The target is DBL-1, a TGF-β family signalling protein of Caenorhabditis elegans.

Target sequence: RKNRKKGRKHHNTEAESNLCRRTDFYVDFDDLNWQDWIMAPKGYDAYQCQGSCPNPMPAQLNATNHAIIQSLLHSLRPDEVPPPCCVPTETSPLSILYMDVDKVIVIREYADMRVESCGCR

The site combines a helical stretch, carrying the acidic D30 and D36 and the aromatic W34 and W37, with strands that present I96, Y98, R108, Y110 and M113. Loops add N33, I38 and V101. The binder is an antibody Fv, and its residues are always marked heavy or light, while unmarked residues belong to the target. Numbering is sequential along each chain rather than by an antibody scheme. All structures and binding outcomes here are computed, not measured.

Starting design: VH: EVQLVQSGAEVKKPGASVKVSCKASGYIFTSYKMHWVRQAPGQGLEWIGGILPFLGVAFYRRKFQGRVTMTADTSTSTVYMELSSLRSEDTAVYYCAREASPSKKDFGYWGQGTLVTVSS VL: DVQVTQSPSSLSASVGDRVTITCRSSQSLLDRKGINRLSWYLHKPGKAPQLLIYEASNRASGVPDRFSGSGSGTDFTLTISSLQPEDFATYYCQQDSNKVRTFGQGTKVEIK

The predicted pose of the binder on its target:
């Protein structure tokens, strides 16, 4: 078996691997039964946000002041205050090809279909 | 509780248009496809077409192409079906129907029906 | 369009009888995921249609055990194992193998 994780897998791996980040998430329109309604694409990389928003809050997590304060209070009272959420901070559109009622092929752009970056909010 | 409430009965003359509404509640409106089905007196059920509110894309049975328009207003959770150039054979009860889930195609929920009468 | 044809067009039966209704499709309704794209509906005058069976054999929520669906490909059957007084209605099959939906012509079930 390949040893591709050996150099880093136990070196602060939980802290790094658990940080709020964008991860792969492919949307197959066939799973939604939208395939008969959409000519193209058949699916797309939508991505998703996963991971924790720890204290102290790393700068790369793009946290708001509200999230920083919430993270601090969570560290003091974990049963009363939840940690901030890992959520999309930037999104981009997707163009979808379909046939309209006049049998004309149409391309339409739909906003906020793909995650570009994640952060703590 | 999922509810589909349709607009009231209509009486129209041939050549006119009718617009029937279907107000949805109790679920995330944009996540489910909505369809229209009619039944003329003494006839069976007939699918007219459907709409996916998330994309605003509609598809119609060929026989209605050019006479029917389906739209969705996400701000009011309402779908509309407009049928133009009405004929006496368009007299029917019109139903809206929602697919059972985002992953299923069967019609699990139905409106109460709207009688449209086309008479001279 | 995919056509579906029901048989019989009407029938008369007594309470307690076993009733079968068939639906035949002009082409196979088995999709690439192995699912039969056929459903059954009950329709009574003055009421909205009601889903009974989906994906050929699954009972919808709240549908009594006496209703069952079977079949695959082009030939499907709805069975009512013991007809009850509330079961007189018109029954429709519907295919949904593509974006165009097609209903059968209906089968009217009358109580003797």
């Amino acid at each position: 078996r390949k040893n591709r994780k050996k150099g880093r897998k136990h070196h602060n791996t939980e802290a790094e691997s658990n940080l709020c980040r964008r991860t792969d998430f492919y949307v197959d329109f066939d799973d939604l039964n939208w395939q008969d309604w959409i000519m193209a694409p058949k699916g797309y990389d939508a991505y998703q946000c996963q991971g924790s928003c720890p204290n102290p809050m790393p700068a790369q997590l793009n946290a708001t002041n509200h999230a920083i304060i919430q993270s601090l209070l969570h560290s003091l009272r974990p049963d009363e205050v939840p940690p901030p959420c890992c959520v999309p901070t930037e999104t981009s559109p997707l163009s979808i090809l379909y046939m309209d009622v006049d049998k004309v092929i149409v391309i339409r752009e739909y906003a906020d279909m793909r995650v570009e970056s994640c952060g703590c909010r | 509780e999922v509810q589909l409430v349709q607009s009231g009965a209509e009486v129209k003359k041939p050549g006119a248009s009718v617009k029937v509404s279907c107000k949805a509640s109790g679920y995330i409106f944009t996540s489910y496809k909505m369809h229209w089905v009619r039944q003329a007196p003494g006839q069976g059920l007939e699918w007219i077409g459907g709409i996916l509110p998330f994309l605003g894309v509609a598809f119609y049975r060929r026989k209605f192409q050019g006479r029917v328009t389906m739209t969705a207003d996400t701000s009011t959770s309402t779908v509309y079906m407009e049928l133009s150039s009405l004929r006496s054979e368009d007299t029917a009860v019109y139903y809206c129907a929602r697919e059972a889930s985002p992953s299923k195609k069967d019609f699990g929920y139905w409106g109460q029906g709207t009688l449209v009468t086309v008479s001279s | 369009d995919v056509q579906v044809t029901q048989s019989p067009s009407s029938l008369s039966a007594s309470v307690g009888d076993r009733v079968t209704i068939t639906c035949r499709s002009s082409q196979s309704l088995l999709d690439r995921k192995g699912i039969n794209r056929l459903s059954w509906y009950l329709h009574k005058p003055g009421k909205a249609p009601q889903l009974l069976i989906y994906e050929a054999s699954n009972r919808a929520s709240g549908v009594p055990d006496r209703f069952s669906g079977s079949g695959s490909g082009t030939d499907f059957t709805l069975t009512i194992s013991s007809l009850q007084p509330e079961d007189f209605a018109t029954y429709y099959c519907q295919q949904d193998s593509n974006k165009v939906r097609t209903f059968g012509q209906g089968t009217k079930v009358e109580i003797k």

In the starting model, CDR-H2 covers the hydrophobic part of the site with heavy L52, F54, L55, V57 and F59. Heavy K33 lies against W37, heavy K105 forms a salt bridge with D36, and light R32 and light K33 both pair with D30. This is the first working design, the best so far, from which variants are made and against which they are judged.

In silico, heavy K33→D + heavy L52→S + light K33→R should lower affinity for the target. In CDR-H1, heavy D33 gives up the lysine's hydrogen bond to the N33 backbone and makes one to W37. Heavy S52 still touches W37 but no longer reaches W34, while light R33 in CDR-L1 preserves the salt bridge with D30. A carboxylate near an acidic helix may be unfavorable, but the loss cannot be assigned to any one replacement.

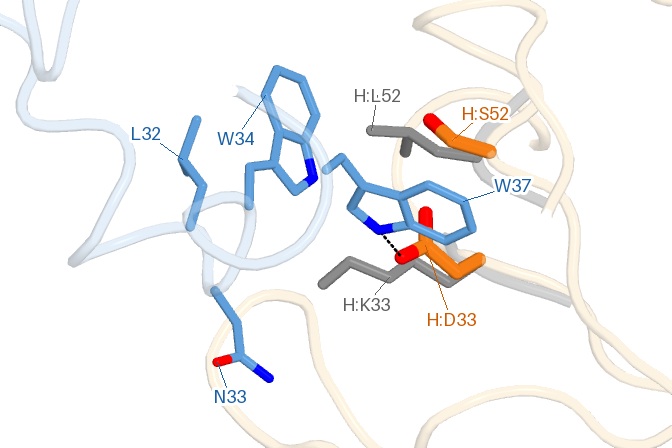
Heavy K33→D and heavy L52→S beside L32, N33, W34 and W37, with old side chains gray, new ones orange and target residues blue. The close-ups each come from a single predicted structure, whose polar contacts are dashed; the description keeps to bonds found in a majority of the models.

Heavy G56→D has essentially no predicted effect on binding. The CDR-H2 glycine only grazes R108, whereas the aspartate makes a backbone hydrogen bond to it, without a salt bridge. Elsewhere, light K33 loses its hydrogen bond to the D30 backbone. The working design is unchanged.

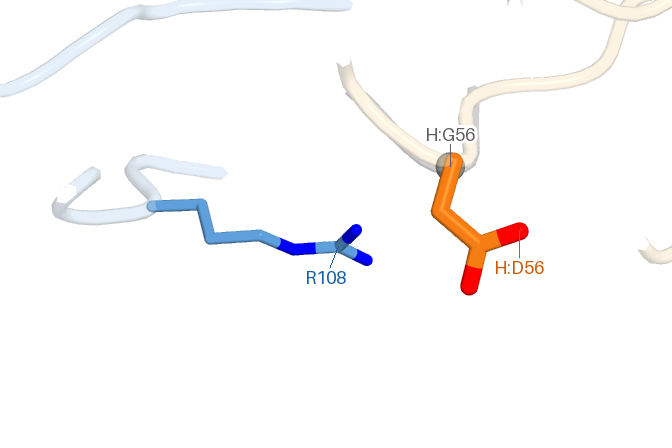
Heavy G56→D beside R108.

With heavy K33→W + heavy L55→A + heavy A58→K in place, modelled binding is weaker than for the working design. Tryptophan retains contact with W37 but loses the hydrogen bond to N33. Heavy A55 keeps the backbone bonds to R108 and Y110 and touches W37, yet leaves W34 and I38, which the leucine covered. Heavy K58 merely brushes V101. The lost polar contact and reduced hydrophobic cover are both plausible causes.

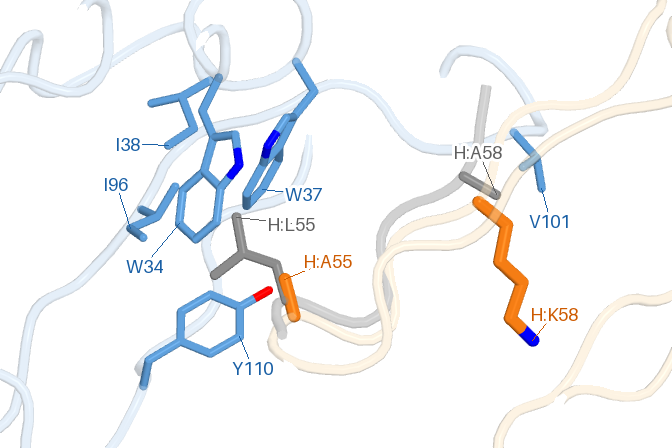
Heavy L55→A and heavy A58→K with W34, W37, I38, I96, V101 and Y110.

Heavy G50→N + light R32→N seems, by computation, to hurt binding. Heavy position 50 scarcely meets W37 with either residue, and the short, neutral light N32 loses the arginine's salt bridge with D30. Heavy L52 and heavy F59 also come away from W37, and heavy S103 loses its backbone bond to N33. The cost could lie in the missing charge pair, the disturbed packing or both.

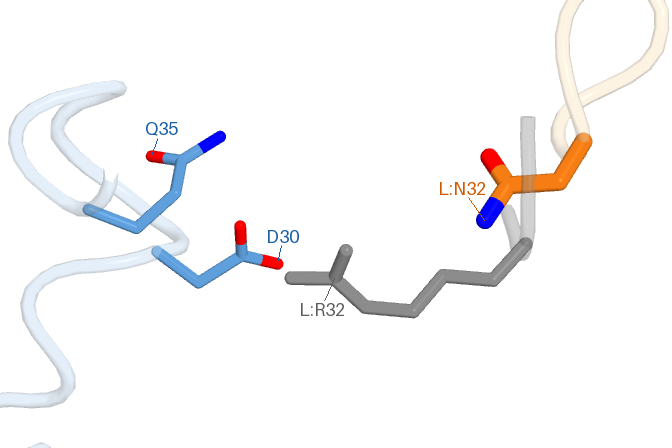
Light R32→N near D30 and Q35.

Should heavy G56→W be adopted, the target is expected to be held about equally tightly. Like aspartate, tryptophan makes a backbone hydrogen bond to R108, but its large ring finds no steady packing on the target. Small gains and losses appear elsewhere, and the replacement is not kept.

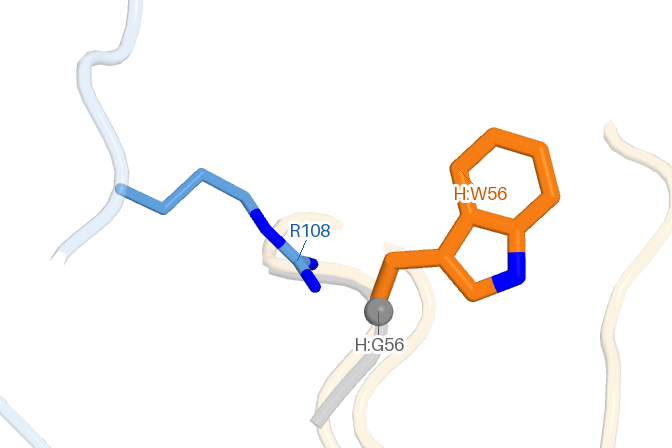
Heavy G56→W beside R108.

The variant with heavy K104→L is predicted to bind comparably to the working design. This CDR-H3 position only skims N33, whether charged or hydrophobic. Neighboring heavy K105 loses its salt bridge with D36 at no evident net cost, which suggests that this pairing is not decisive. The starting design remains in place.

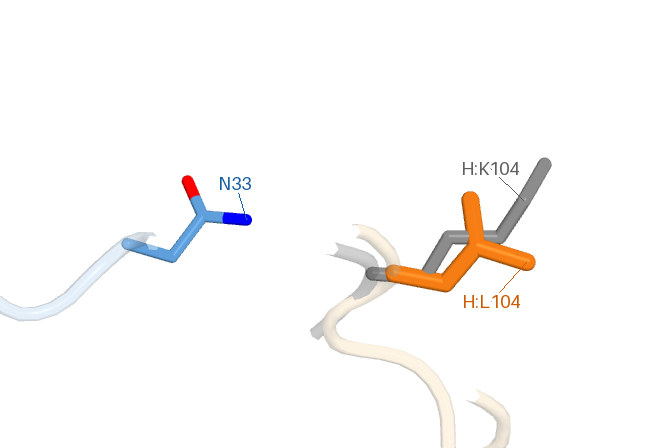
Heavy K104→L near N33.

In silico, heavy L52→N should raise affinity for the target. Leucine lies against both W34 and W37, whereas asparagine touches only W37, and heavy K33 loses its hydrogen bond to the N33 backbone. These contacts do not explain the gain, although a compact polar side chain may fit this spot better than a bulkier hydrophobic one. The variant becomes the working design.

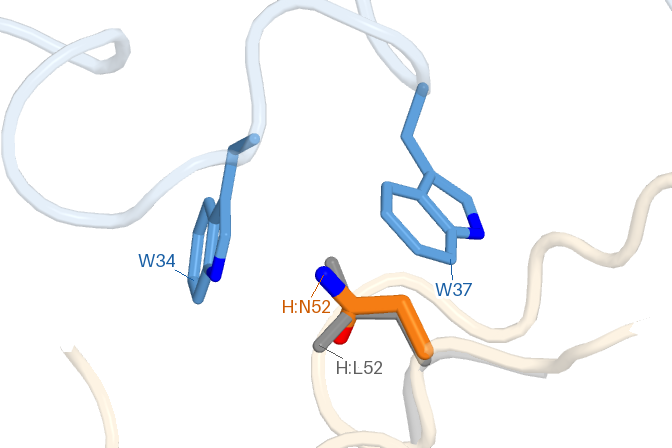
Heavy L52→N with W34 and W37.

Light K99→L leaves predicted binding about the same. In CDR-L3, the lysine rests against D36, and leucine extends that contact to W37. Light R32 meanwhile loses its salt bridge with D30, which may offset the added packing. The variant is set aside.

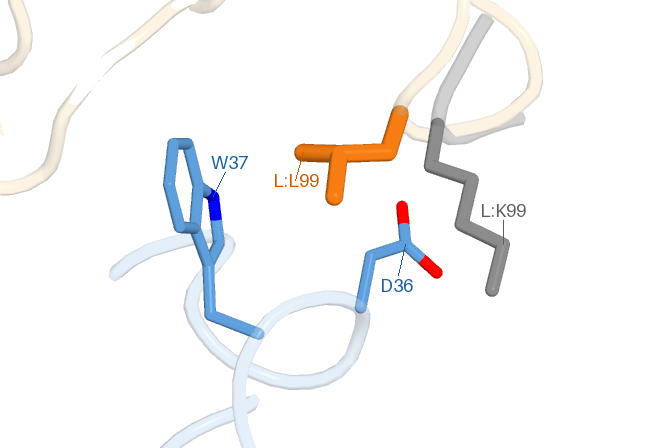
Light K99→L with D36 and W37.

With heavy V57→I + light R32→K in place, computed binding is about the same as for the working design. Isoleucine, one carbon larger than valine, keeps Y98 and also reaches W37, and light K32 conserves the charge pair with D30. Peripheral contacts with N33 and D30 rearrange, and the working design stays as it is.

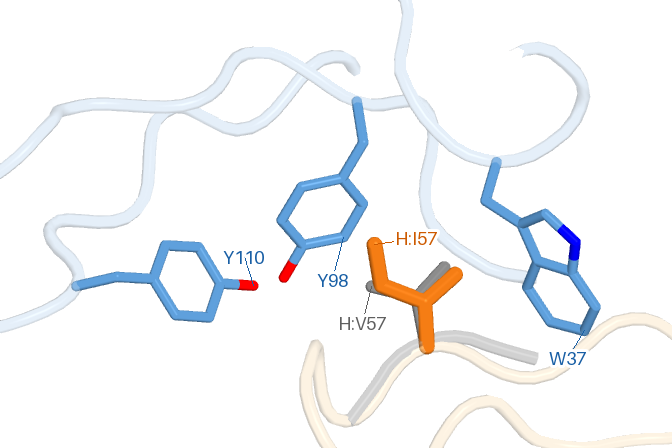
Heavy V57→I with W37, Y98 and Y110.

Heavy N52→M seems to hurt predicted binding slightly. Methionine restores the contact with W34 that leucine had, but heavy L55 loses both its packing against I38 and its backbone bond to R108. Leucine and methionine each reach W34 and each fare worse than asparagine, so extra hydrophobic contact from this position apparently does not pay. Asparagine is retained.

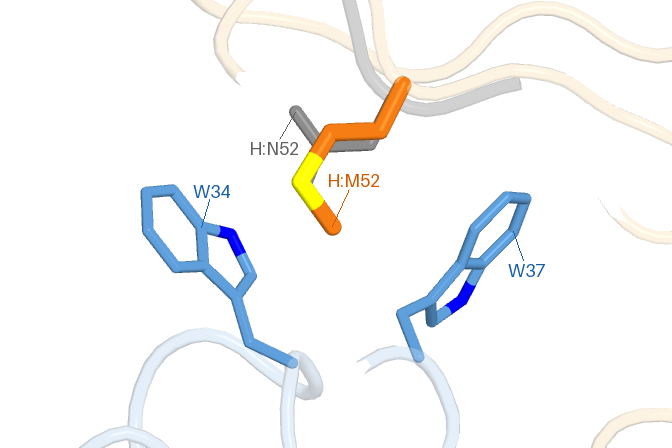
Heavy N52→M with W34 and W37.

Should heavy V57→I + light K99→L be adopted, the target is predicted to be held more tightly. Both new side chains add contact with W37 while keeping their respective partners, Y98 and D36. Neither helped in its earlier variant, so the benefit may come from enclosing the indole ring with both chains at once. Light R32 also keeps its salt bridge this time, which could contribute. The pair is carried forward.

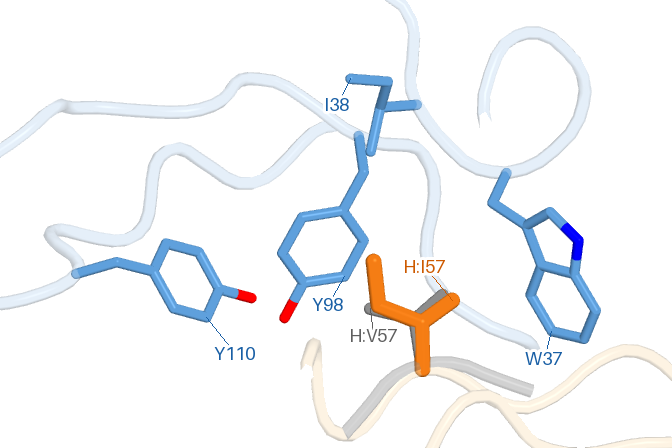
Heavy V57→I with W37, I38, Y98 and Y110.

Heavy G56→D, made on this working design, slightly improves predicted binding. Where glycine hardly meets R108, aspartate now forms a salt bridge with it, and no other contact changes. On the starting design the same replacement gave only a backbone bond, so the intervening replacements may position the loop for charge pairing. The aspartate is kept.

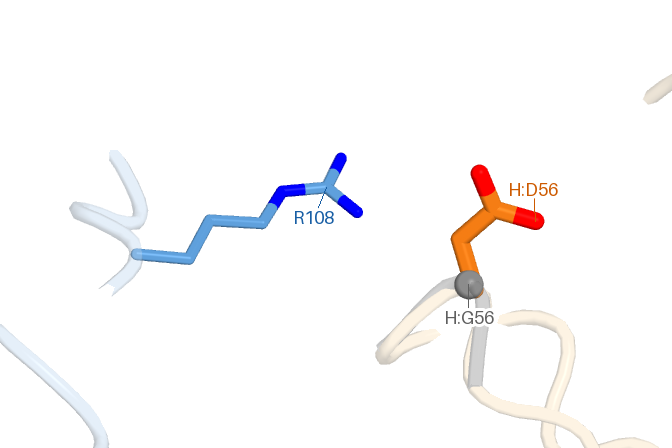
Heavy G56→D beside R108.

The variant with heavy I28→T + heavy A58→V + light N98→K is a stronger predicted binder than the working design. Heavy position 28, in CDR-H1, has no stable contact with the target before or after. Heavy position 58 stays at the fringe of W37 and V101, and light position 98 at the fringe of D36, so the contacts offer no explanation. Valine might stiffen CDR-H2, and lysine might be drawn to the acidic helix, but no variant isolates either effect. All three replacements enter the working design.

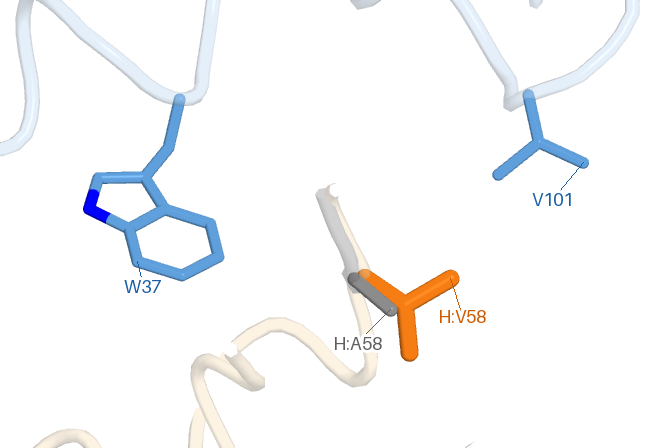
Heavy A58→V near W37 and V101.

In silico, heavy N52→M + heavy I57→M should lower affinity for the target. Heavy M52 again reaches W34, and heavy M57 touches W37 and Y98 as isoleucine does. Heavy L55 gains packing against I38 and I96 but loses its backbone bond to R108, and heavy F54 leaves M113. That bond is lost in both variants with heavy M52, suggesting that the longer side chain displaces the loop. Neither replacement is kept.

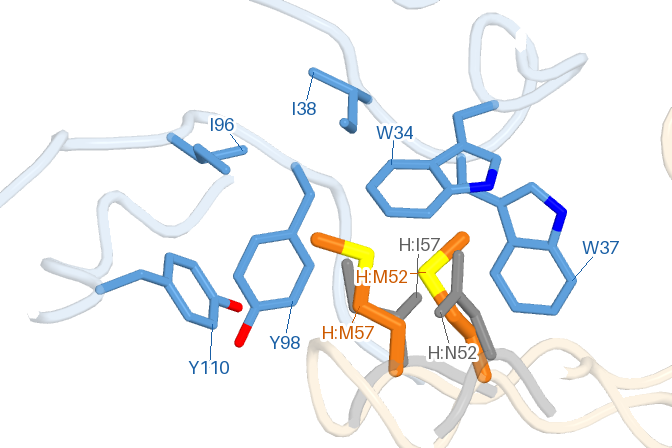
Heavy N52→M and heavy I57→M with W34, W37, I38, I96, Y98 and Y110.

Heavy K33→F greatly weakens predicted binding. In the working design, the lysine lies along W37 and donates a hydrogen bond to the L32 backbone. Phenylalanine touches W34 and W37 but its ring cannot make that bond, and the binder shifts on the target. Heavy N52 loses W37 and heavy F54 loses W34 and M113, although other CDR-H2 residues gain contacts. The lysine probably helps set the pose by combining a slender aliphatic stem with a polar tip, and it is retained.

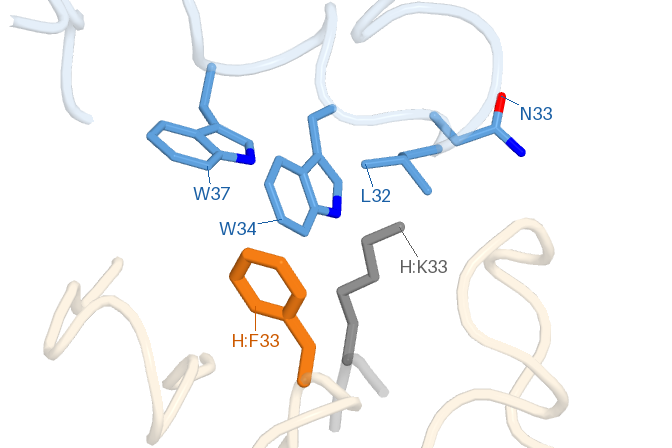
Heavy K33→F with L32, N33, W34 and W37.

The best design overall carries heavy I28→T + heavy L52→N + heavy G56→D + heavy V57→I + heavy A58→V + light N98→K + light K99→L. Its predicted binding is far better than that of the starting design, and its interface is modelled with confidence.

Final design: VH: EVQLVQSGAEVKKPGASVKVSCKASGYTFTSYKMHWVRQAPGQGLEWIGGINPFLDIVFYRRKFQGRVTMTADTSTSTVYMELSSLRSEDTAVYYCAREASPSKKDFGYWGQGTLVTVSS VL: DVQVTQSPSSLSASVGDRVTITCRSSQSLLDRKGINRLSWYLHKPGKAPQLLIYEASNRASGVPDRFSGSGSGTDFTLTISSLQPEDFATYYCQQDSKLVRTFGQGTKVEIK

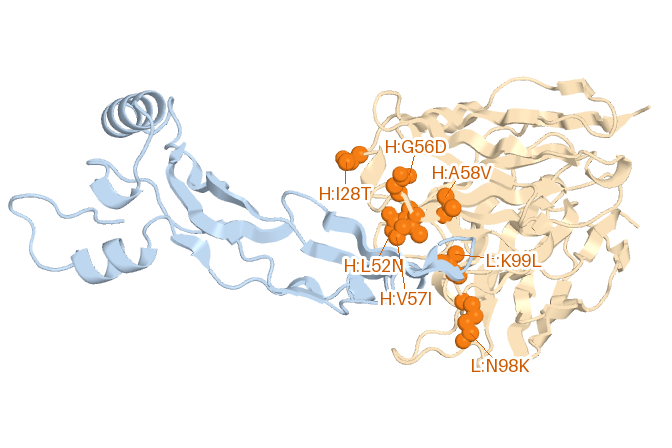
The whole final complex, with the target pale blue, the binder pale orange and side chains that differ from the start shown as orange spheres.

The predictions favor a binder that surrounds W37 with lysine at heavy 33, asparagine at heavy 52, and branched aliphatic side chains at heavy 57 and light 99 together. Beside these, heavy F54 and heavy L55 provide hydrophobic cover for W34, Y110 and M113, with the heavy L55 backbone bonded to R108 and Y110. The favored rim is complementary in charge: basic residues at light 32 and light 33 face D30, and aspartate at heavy 56 gives a small gain when it can pair with R108. Heavy 104 tolerates either lysine or leucine, while heavy T28, heavy V58 and light K98 are supported only as a group.

The predictions argue most strongly against an aromatic ring at heavy 33, and also disfavor leucine or methionine at heavy 52. Less certainly, since these replacements came with others, they discourage an acid at heavy 33, a shortened side chain at heavy 55 and loss of the positive charge at light 32. Added hydrophobic contact appears useful only when it preserves the backbone hydrogen bonds that position the binder.